The starting design was an 84-residue minibinder that lay against its target, a DUF4432 family protein, using its second and third helices.

Target sequence: MPDQGTAAPARPTRIEFSSPDLTAVVEAEGARLSSLRLAGTDPATPSPTPDPGAGRELLLVTPWSGDTDGAWTMPVSSHEWHRRYPGGWHVLLPRSGDPVVIDGVEQPFHGEAAWRHWRLEAVEDGCDATVDLRTVPLRLTRRFRLDGDTLSVTQEVTSFGPVAVDFGWVEHPAFDGALFDGATLALGEEAPRAFVEPPATAFADLDSPVGTCTVEAPAIARRLTLDWDAAVFPRLQLWQERRGSAGFPWWGSVDAVGIEPASQPFDFGGDRLGALTVAPGETLSSTLSLTVRRMPAV

Starting binder sequence: MSIEEEKKALRERVAGLSDDEAIELLDAIDEVLREQYIEVFVAMQKGGGDNAKLFKIKMGLKERLRFVRRLRDKVAKQKALREQ

In silico complex, binder last:
Amino acid sequence: MPDQGTAAPARPTRIEFSSPDLTAVVEAEGARLSSLRLAGTDPATPSPTPDPGAGRELLLVTPWSGDTDGAWTMPVSSHEWHRRYPGGWHVLLPRSGDPVVIDGVEQPFHGEAAWRHWRLEAVEDGCDATVDLRTVPLRLTRRFRLDGDTLSVTQEVTSFGPVAVDFGWVEHPAFDGALFDGATLALGEEAPRAFVEPPATAFADLDSPVGTCTVEAPAIARRLTLDWDAAVFPRLQLWQERRGSAGFPWWGSVDAVGIEPASQPFDFGGDRLGALTVAPGETLSSTLSLTVRRMPAV
Amino acid sequence: MSIEEEKKALRERVAGLSDDEAIELLDAIDEVLREQYIEVFVAMQKGGGDNAKLFKIKMGLKERLRFVRRLRDKVAKQKALREQ
Repeated sequence: MPDQGTAAPARPTRIEFSSPDLTAVVEAEGARLSSLRLAGTDPATPSPTPDPGAGRELLLVTPWSGDTDGAWTMPVSSHEWHRRYPGGWHVLLPRSGDPVVIDGVEQPFHGEAAWRHWRLEAVEDGCDATVDLRTVPLRLTRRFRLDGDTLSVTQEVTSFGPVAVDFGWVEHPAFDGALFDGATLALGEEAPRAFVEPPATAFADLDSPVGTCTVEAPAIARRLTLDWDAAVFPRLQLWQERRGSAGFPWWGSVDAVGIEPASQPFDFGGDRLGALTVAPGETLSSTLSLTVRRMPAV
Repeated sequence: MSIEEEKKALRERVAGLSDDEAIELLDAIDEVLREQYIEVFVAMQKGGGDNAKLFKIKMGLKERLRFVRRLRDKVAKQKALREQ
């Protein structure tokens, strides 16, 4: 550790920032959004209607999320990822899915970005995070911003290598599964679908040509709207883990819903890491937003 | 049929098709294999089954997916070159 009282402060390992409606935390490891919490109730201004969402943590926090054992080892398998999985919102890049070797370069389960320590910088109402990947010559810059009831996450992917880089990109917000009791999900204008009832595990890899998803969540009296760029993420991967994974490594202890915009089908393969490409010196940018609004009376 | 025999048969089938027909066929095969892969993935996550057998099935599906996608990439590259 640096000496206390040096002129150069230590690099932040986490940054917390707030709006009137939300508080967010970003961790240097993976530039992971580890918390997104709704504002609590003001006891000096009582409401006649209870707010079951007040103060609620929206993201999954696994029982072992605070464990430090082997936390900095890149996962060589699905089991290693899941054994240590803390929850939250990861970016999966340059690949998602099982480990692969392409052009002699090993990629861990769910890619390098989630395992790197990113440089974090606090900004007004937000956090900037940057990393240069080593398995591919890509610089990632993530900008987290809160504006009232809306979180936006803007990521730029810049190639600094001499050749075009193919890659995959998945945004992996995992939510606390209990929020989804009685909830529905609608992709764009499609008919709403129900979530599975616990205990259950389900996974769907859906076409999503319109880049928006609305969840009506009566358990917290909220409507969640996730918007993304469908040209970058033409797919939505819907992971429903409602305490249905009874074996190793979770023993039935994880209750989560992942709503995951994806650039390619699940576990994309062949000789390419994914369906996106950046030419030397070029930047691909995309913004996702999550709006969490009090649910209208039905 | 062994996986190597399957690969040989698919290569021969693709060689007899136009670039667009080959891509369409390979995309259809990819979809079926991906659905099967997701089923095995979910079954392994649930637990309670024979995980060694499921893992073997998963690895066979992964190898088939990798082959189909590599062959598709080759056809797409050839198509792009012909259109220059």

On helix 2, the binder's I38, F41 and V42 covered a patch formed by the target's T201, F203 and F266. Beside them, binder R34 paired with target D205, and binder Y37 hydrogen-bonded to target D98 and D267. Helix 3 faced acidic loops, where its K58 and K62 met target D98, its R69 reached the backbone of target D267, and its R70 paired with target D271. All the complexes here were modelled, so every binding outcome is a prediction and not a measurement.

The first design carried R34E, and predicted binding was reduced. The arginine had formed a salt bridge with target D205 and rested against P265, despite the target's positive R235 nearby. The variant could not be placed reliably, but putting a negative side chain beside D205 probably turned attraction into repulsion.

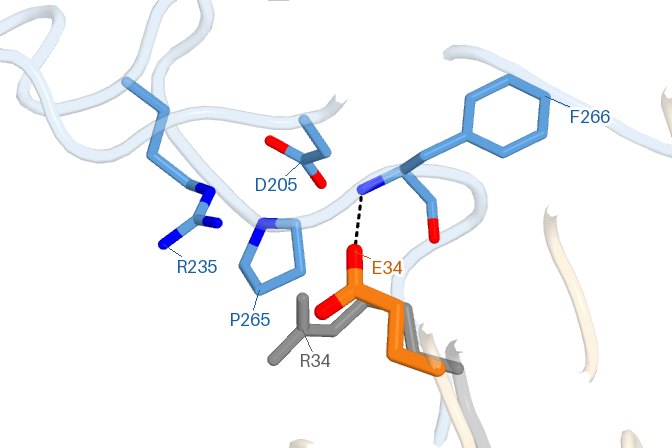
R34E beside target D205, R235, P265 and F266, with the old side chain in gray, the new one in orange and target residues in blue. Dashes in these pictures mark polar contacts in a single prediction; only those that persist from model to model count as bonds in the text.

K58N, on helix 3, was predicted to bind much more weakly than the start. The lysine had made a salt bridge to D98 in a target loop. Asparagine is shorter and uncharged, so it presumably could not replace that pairing, and no dependable binding arrangement emerged.

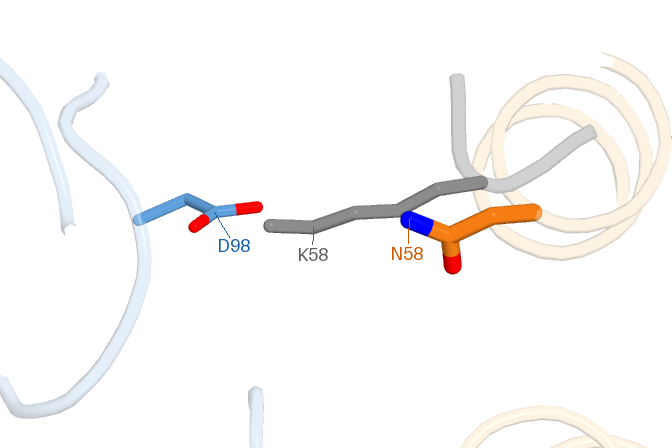
K58N and target D98.

R70K left predicted binding essentially unchanged. Lysine lay against target D271 and formed a salt bridge with it just as arginine had, suggesting that either positive side chain could serve. With nothing gained, R70 stayed.

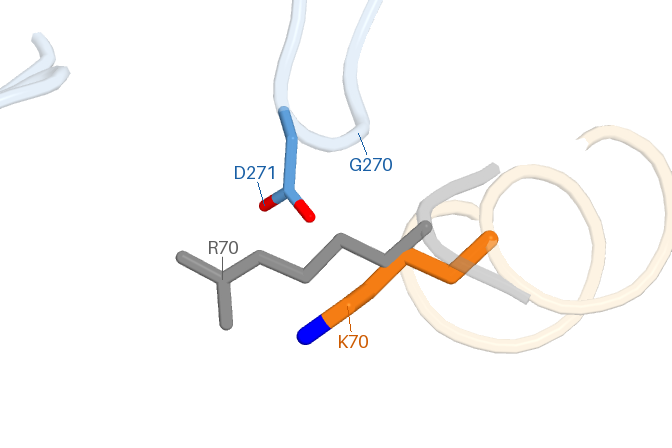
R70K near target G270 and D271.

V42E was predicted to be very harmful. The valine had sat against T201 on a target strand, and the variant's position on the target was uncertain. A likely cause was the cost of pulling a charged group out of water into a spot suited to a small nonpolar side chain.

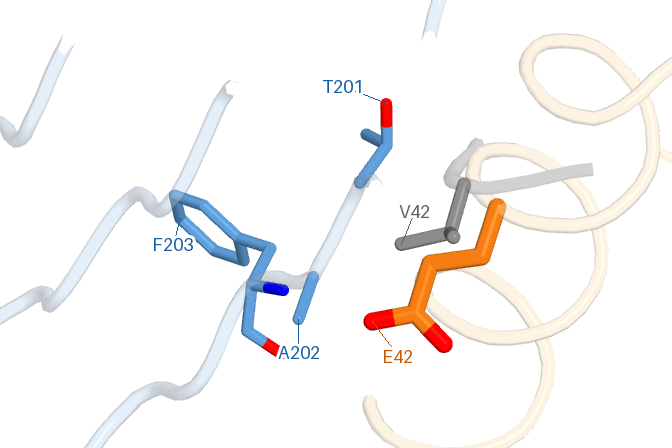
V42E, overlaid on the earlier pose, with target T201, A202 and F203.

R34W was expected to reduce affinity sharply. Tryptophan could not reproduce arginine's salt bridge to target D205, and its rigid rings may have been hard to fit beside P265, though the model was too uncertain to show this. Both replacements at position 34 pointed toward a preference for a flexible, positive side chain.

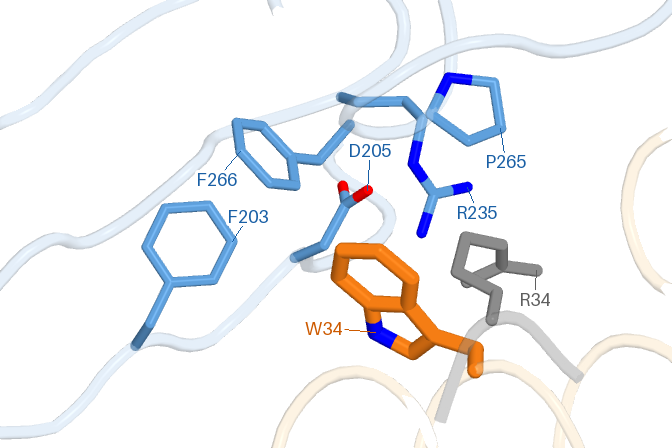
R34W among target F203, D205, R235, P265 and F266.

With I38W, the binder was predicted to bind far worse. Isoleucine had rested on target F203, while the tryptophan variant found no convincing fit. Since both residues are hydrophobic, size or shape was the more plausible problem.

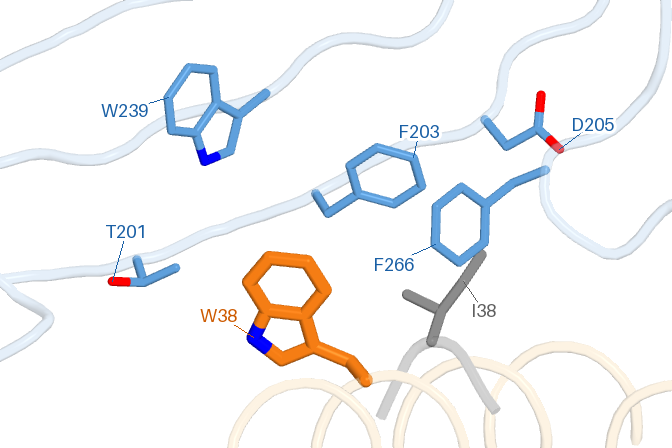
I38W with target T201, F203, D205, W239 and F266.

M59I was predicted to be harmless. Neither side chain at this helix 3 position kept a consistent contact with the target. A salt bridge appeared between binder R66 and target D271, but it brought no clear advantage, and the substitution was not kept.

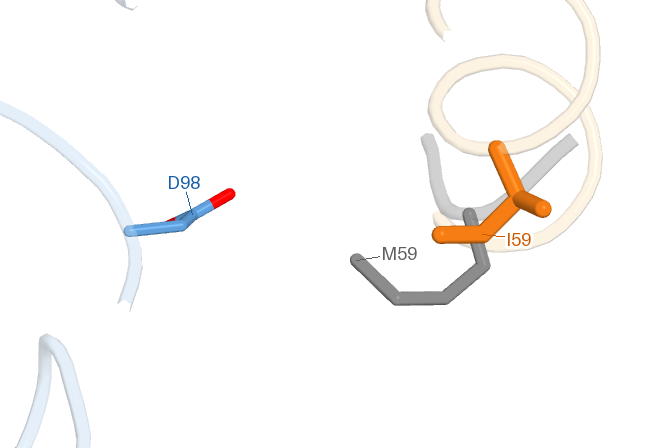
M59I shown with target D98.

K58F greatly reduced predicted binding. It removed the charge that had paired with target D98 and gave no trustworthy complex. A small polar residue and a large aromatic one had now fared similarly here, which suggested that lysine's charge was what mattered.

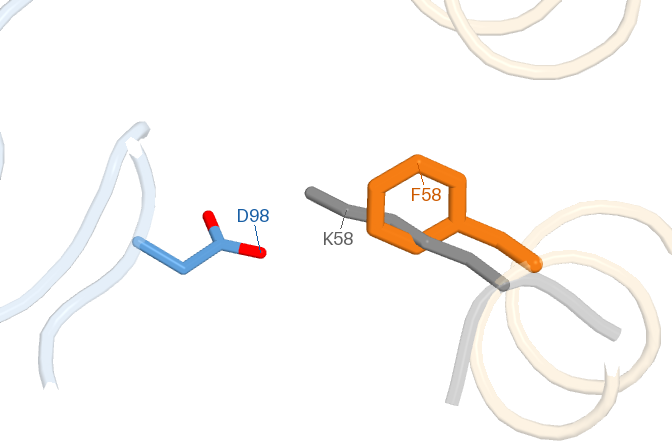
K58F and target D98.

I38E was predicted to bind far more weakly. No reliable placement was found, but glutamate would be a poor partner for the nonpolar ring of target F203, which isoleucine had covered. The target's acidic D205 may also have repelled it.

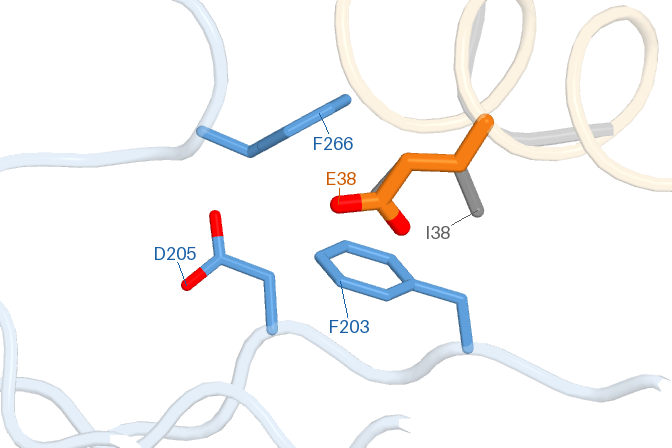
I38E, overlaid on the earlier pose, with target F203, D205 and F266.

F41Y made little difference to predicted binding. Phenylalanine had touched both target F203 and F266, whereas tyrosine kept only F266. Elsewhere, binder K62 and R66 gained salt bridges to target D267 and D271, respectively, while binder R34 lost its bridge to D205. These shifts may have cancelled out, and F41 was retained.

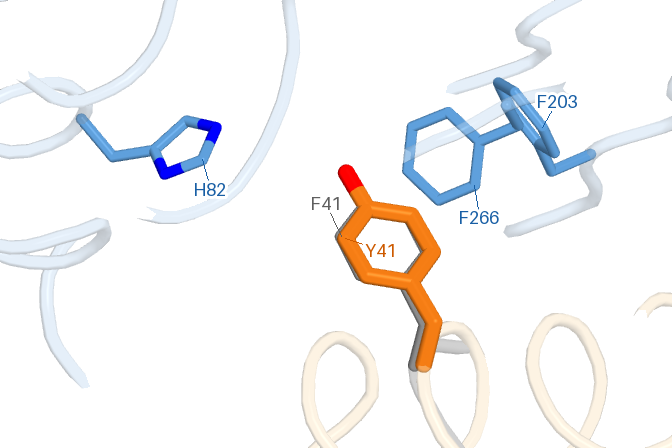
F41Y beside target H82, F203 and F266.

D73S was also predicted to be harmless, and it was not carried forward. The aspartate had only grazed target R272, and serine made no lasting contact. The bridge from binder R34 to target D205 again disappeared without evident cost, so that bridge alone may not explain the sensitivity of position 34.

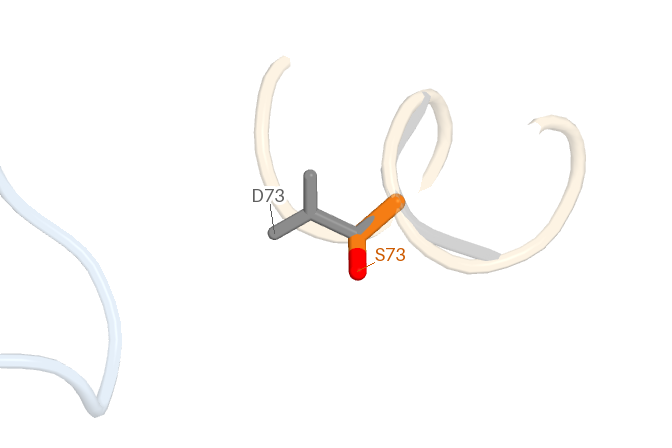
D73S, with the old binder overlaid on the new pose and no target residue close enough to draw.

R69Y was predicted to bind more tightly and became the best design so far. Arginine had hydrogen-bonded to the backbone of target D267 and touched G269. Tyrosine instead lay along target F268, G269, G270 and R272, with a hydrogen bond to R272, while binder K62 gained a salt bridge to D267. Glycines leave a loop's backbone exposed, which probably gave the flat ring a good surface to rest on.

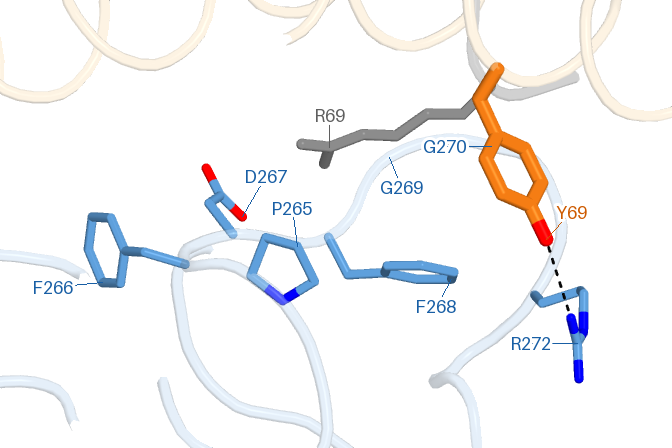
R69Y along target P265, F266, D267, F268, G269, G270 and R272.

Added to the R69Y design, I38R was predicted to be strongly harmful. It put a long, charged side chain where isoleucine had met target F203, and the complex could not be modelled with confidence. With tryptophan, glutamate and arginine all disfavored, this position appeared to need something both compact and nonpolar.

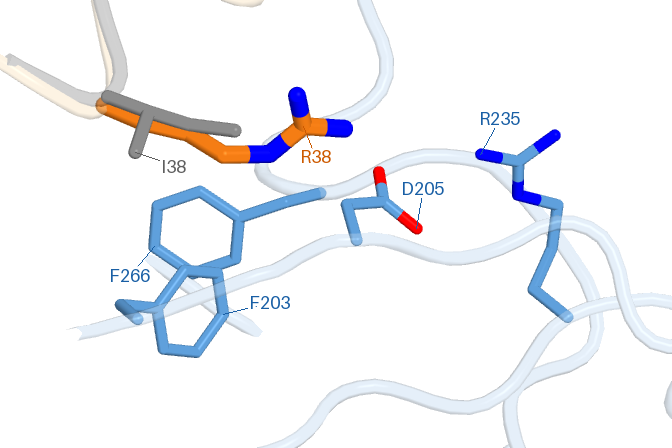
I38R, overlaid on the earlier pose, with target F203, D205, R235 and F266.

Y37S improved predicted binding over R69Y alone and was kept alongside it. The tyrosine at 37 had hydrogen-bonded to target D98 and D267 and leaned on F266 and D267, while serine kept only the hydrogen bond to D267. Yet other binder residues gained contacts: I38 with target F266, V42 with A202, and L65 with D267. Binder K62 also no longer sat close to the like charge of target R95, although binder Y69 lost its hydrogen bond to R272 and binder R66 its contact with G270. Removing a bulky ring may have let the neighboring side chains settle closer.

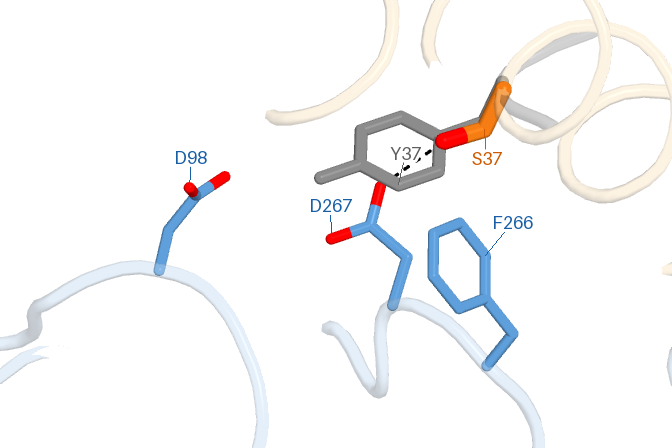
Y37S with target D98, F266 and D267.

K62G was predicted to bind worse than Y37S/R69Y. The lysine had lain against target D98 and formed salt bridges with both D98 and D267, whereas glycine reached neither. Binder K58 picked up D267, but binder R66 traded its bridge to D271 for contact with G270, and V42 lost target A202. Losing a positive charge between the aspartates was the likely cost, and glycine may also have loosened the helix.

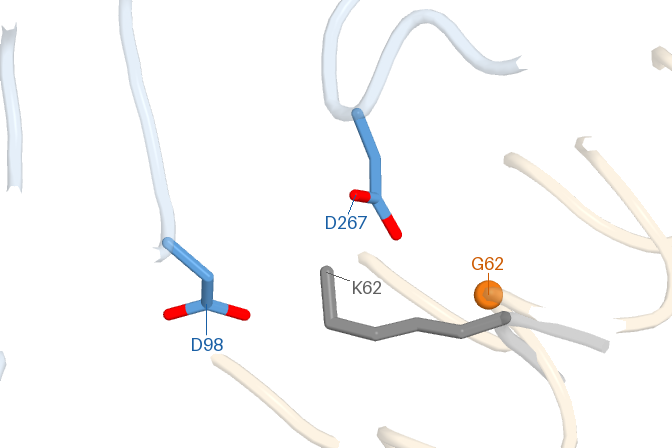
K62G near target D98 and D267.

L65R was expected to enhance affinity, making Y37S/L65R/R69Y the best design so far. Leucine had simply rested against target D267, while arginine hydrogen-bonded to the backbone of F266 and D267. Binder R70 gained packing against target D271, and binder S37 gave up its hydrogen bond to D267. A long, positive hydrogen-bond donor seemed a better match for this acidic loop than a hydrocarbon side chain.

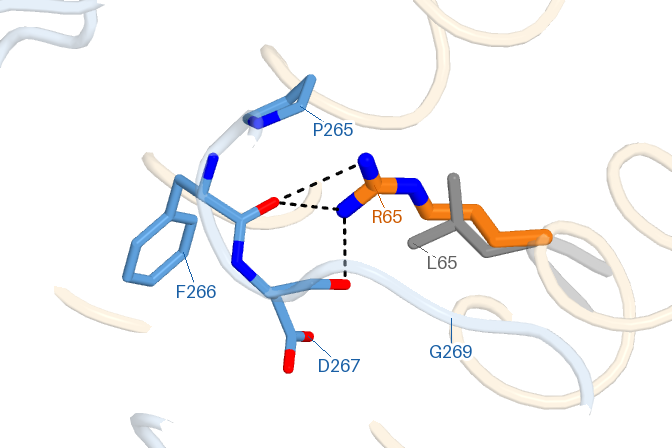
L65R beside target P265, F266, D267 and G269.

Q45F left predicted binding about the same as that of the best design so far. Glutamine had touched target T201 and made a backbone hydrogen bond to S245. Phenylalanine preserved both and also pressed against target H82, W239, E241, S245 and W250. The contacts did not explain why this broader footprint brought no gain, and Q45 stayed.

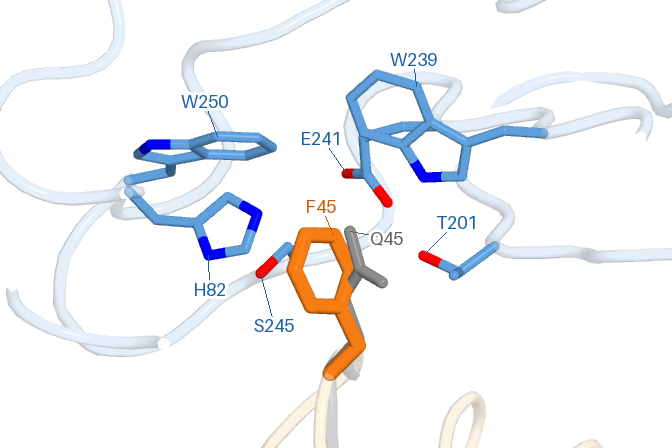
Q45F among target H82, T201, W239, E241, S245 and W250.

The best design overall was Y37S/L65R/R69Y, which had a confidently modelled interface and was predicted to bind far better than the start.

Final binder sequence: MSIEEEKKALRERVAGLSDDEAIELLDAIDEVLREQSIEVFVAMQKGGGDNAKLFKIKMGLKERRRFVYRLRDKVAKQKALREQ

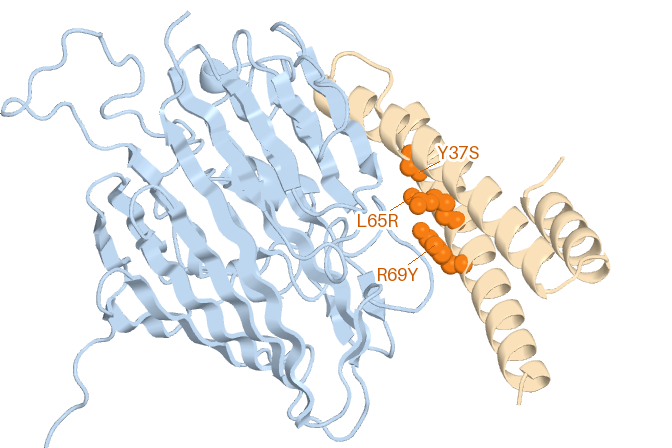
The final complex, with the target in pale blue, the binder in pale orange and the side chains that differ from the start as orange spheres.

Against this target, the predictions favored a close-fitting nonpolar face on helix 2, with binder I38 and F41 over target F203 and F266, and binder V42 on T201 and A202. Position 41 tolerated tyrosine, but charge or extra bulk at 38 and glutamate at 42 were strongly disfavored. Around that patch, the models preferred arginine at binder position 34 and a small serine over tyrosine at 37. Binder Q45 and K46 supplied backbone hydrogen bonds to target S245 and A246, and a ring at 45 offered no advantage.

On helix 3, the predictions favored positive side chains facing the target's acidic loops: lysines at 58 and 62 for D98, with K62 also reaching D267, arginine at 65 for the backbone of F266 and D267, and either arginine or lysine at 70 for D271. The exception was binder position 69, where tyrosine was preferred along the target's glycine-containing stretch from F268 to G270. The substitutions at 59 and 73 mattered little. The changes to avoid were those that crowded or charged the nonpolar patch, or that removed the positive side chains at 34, 58 and 62.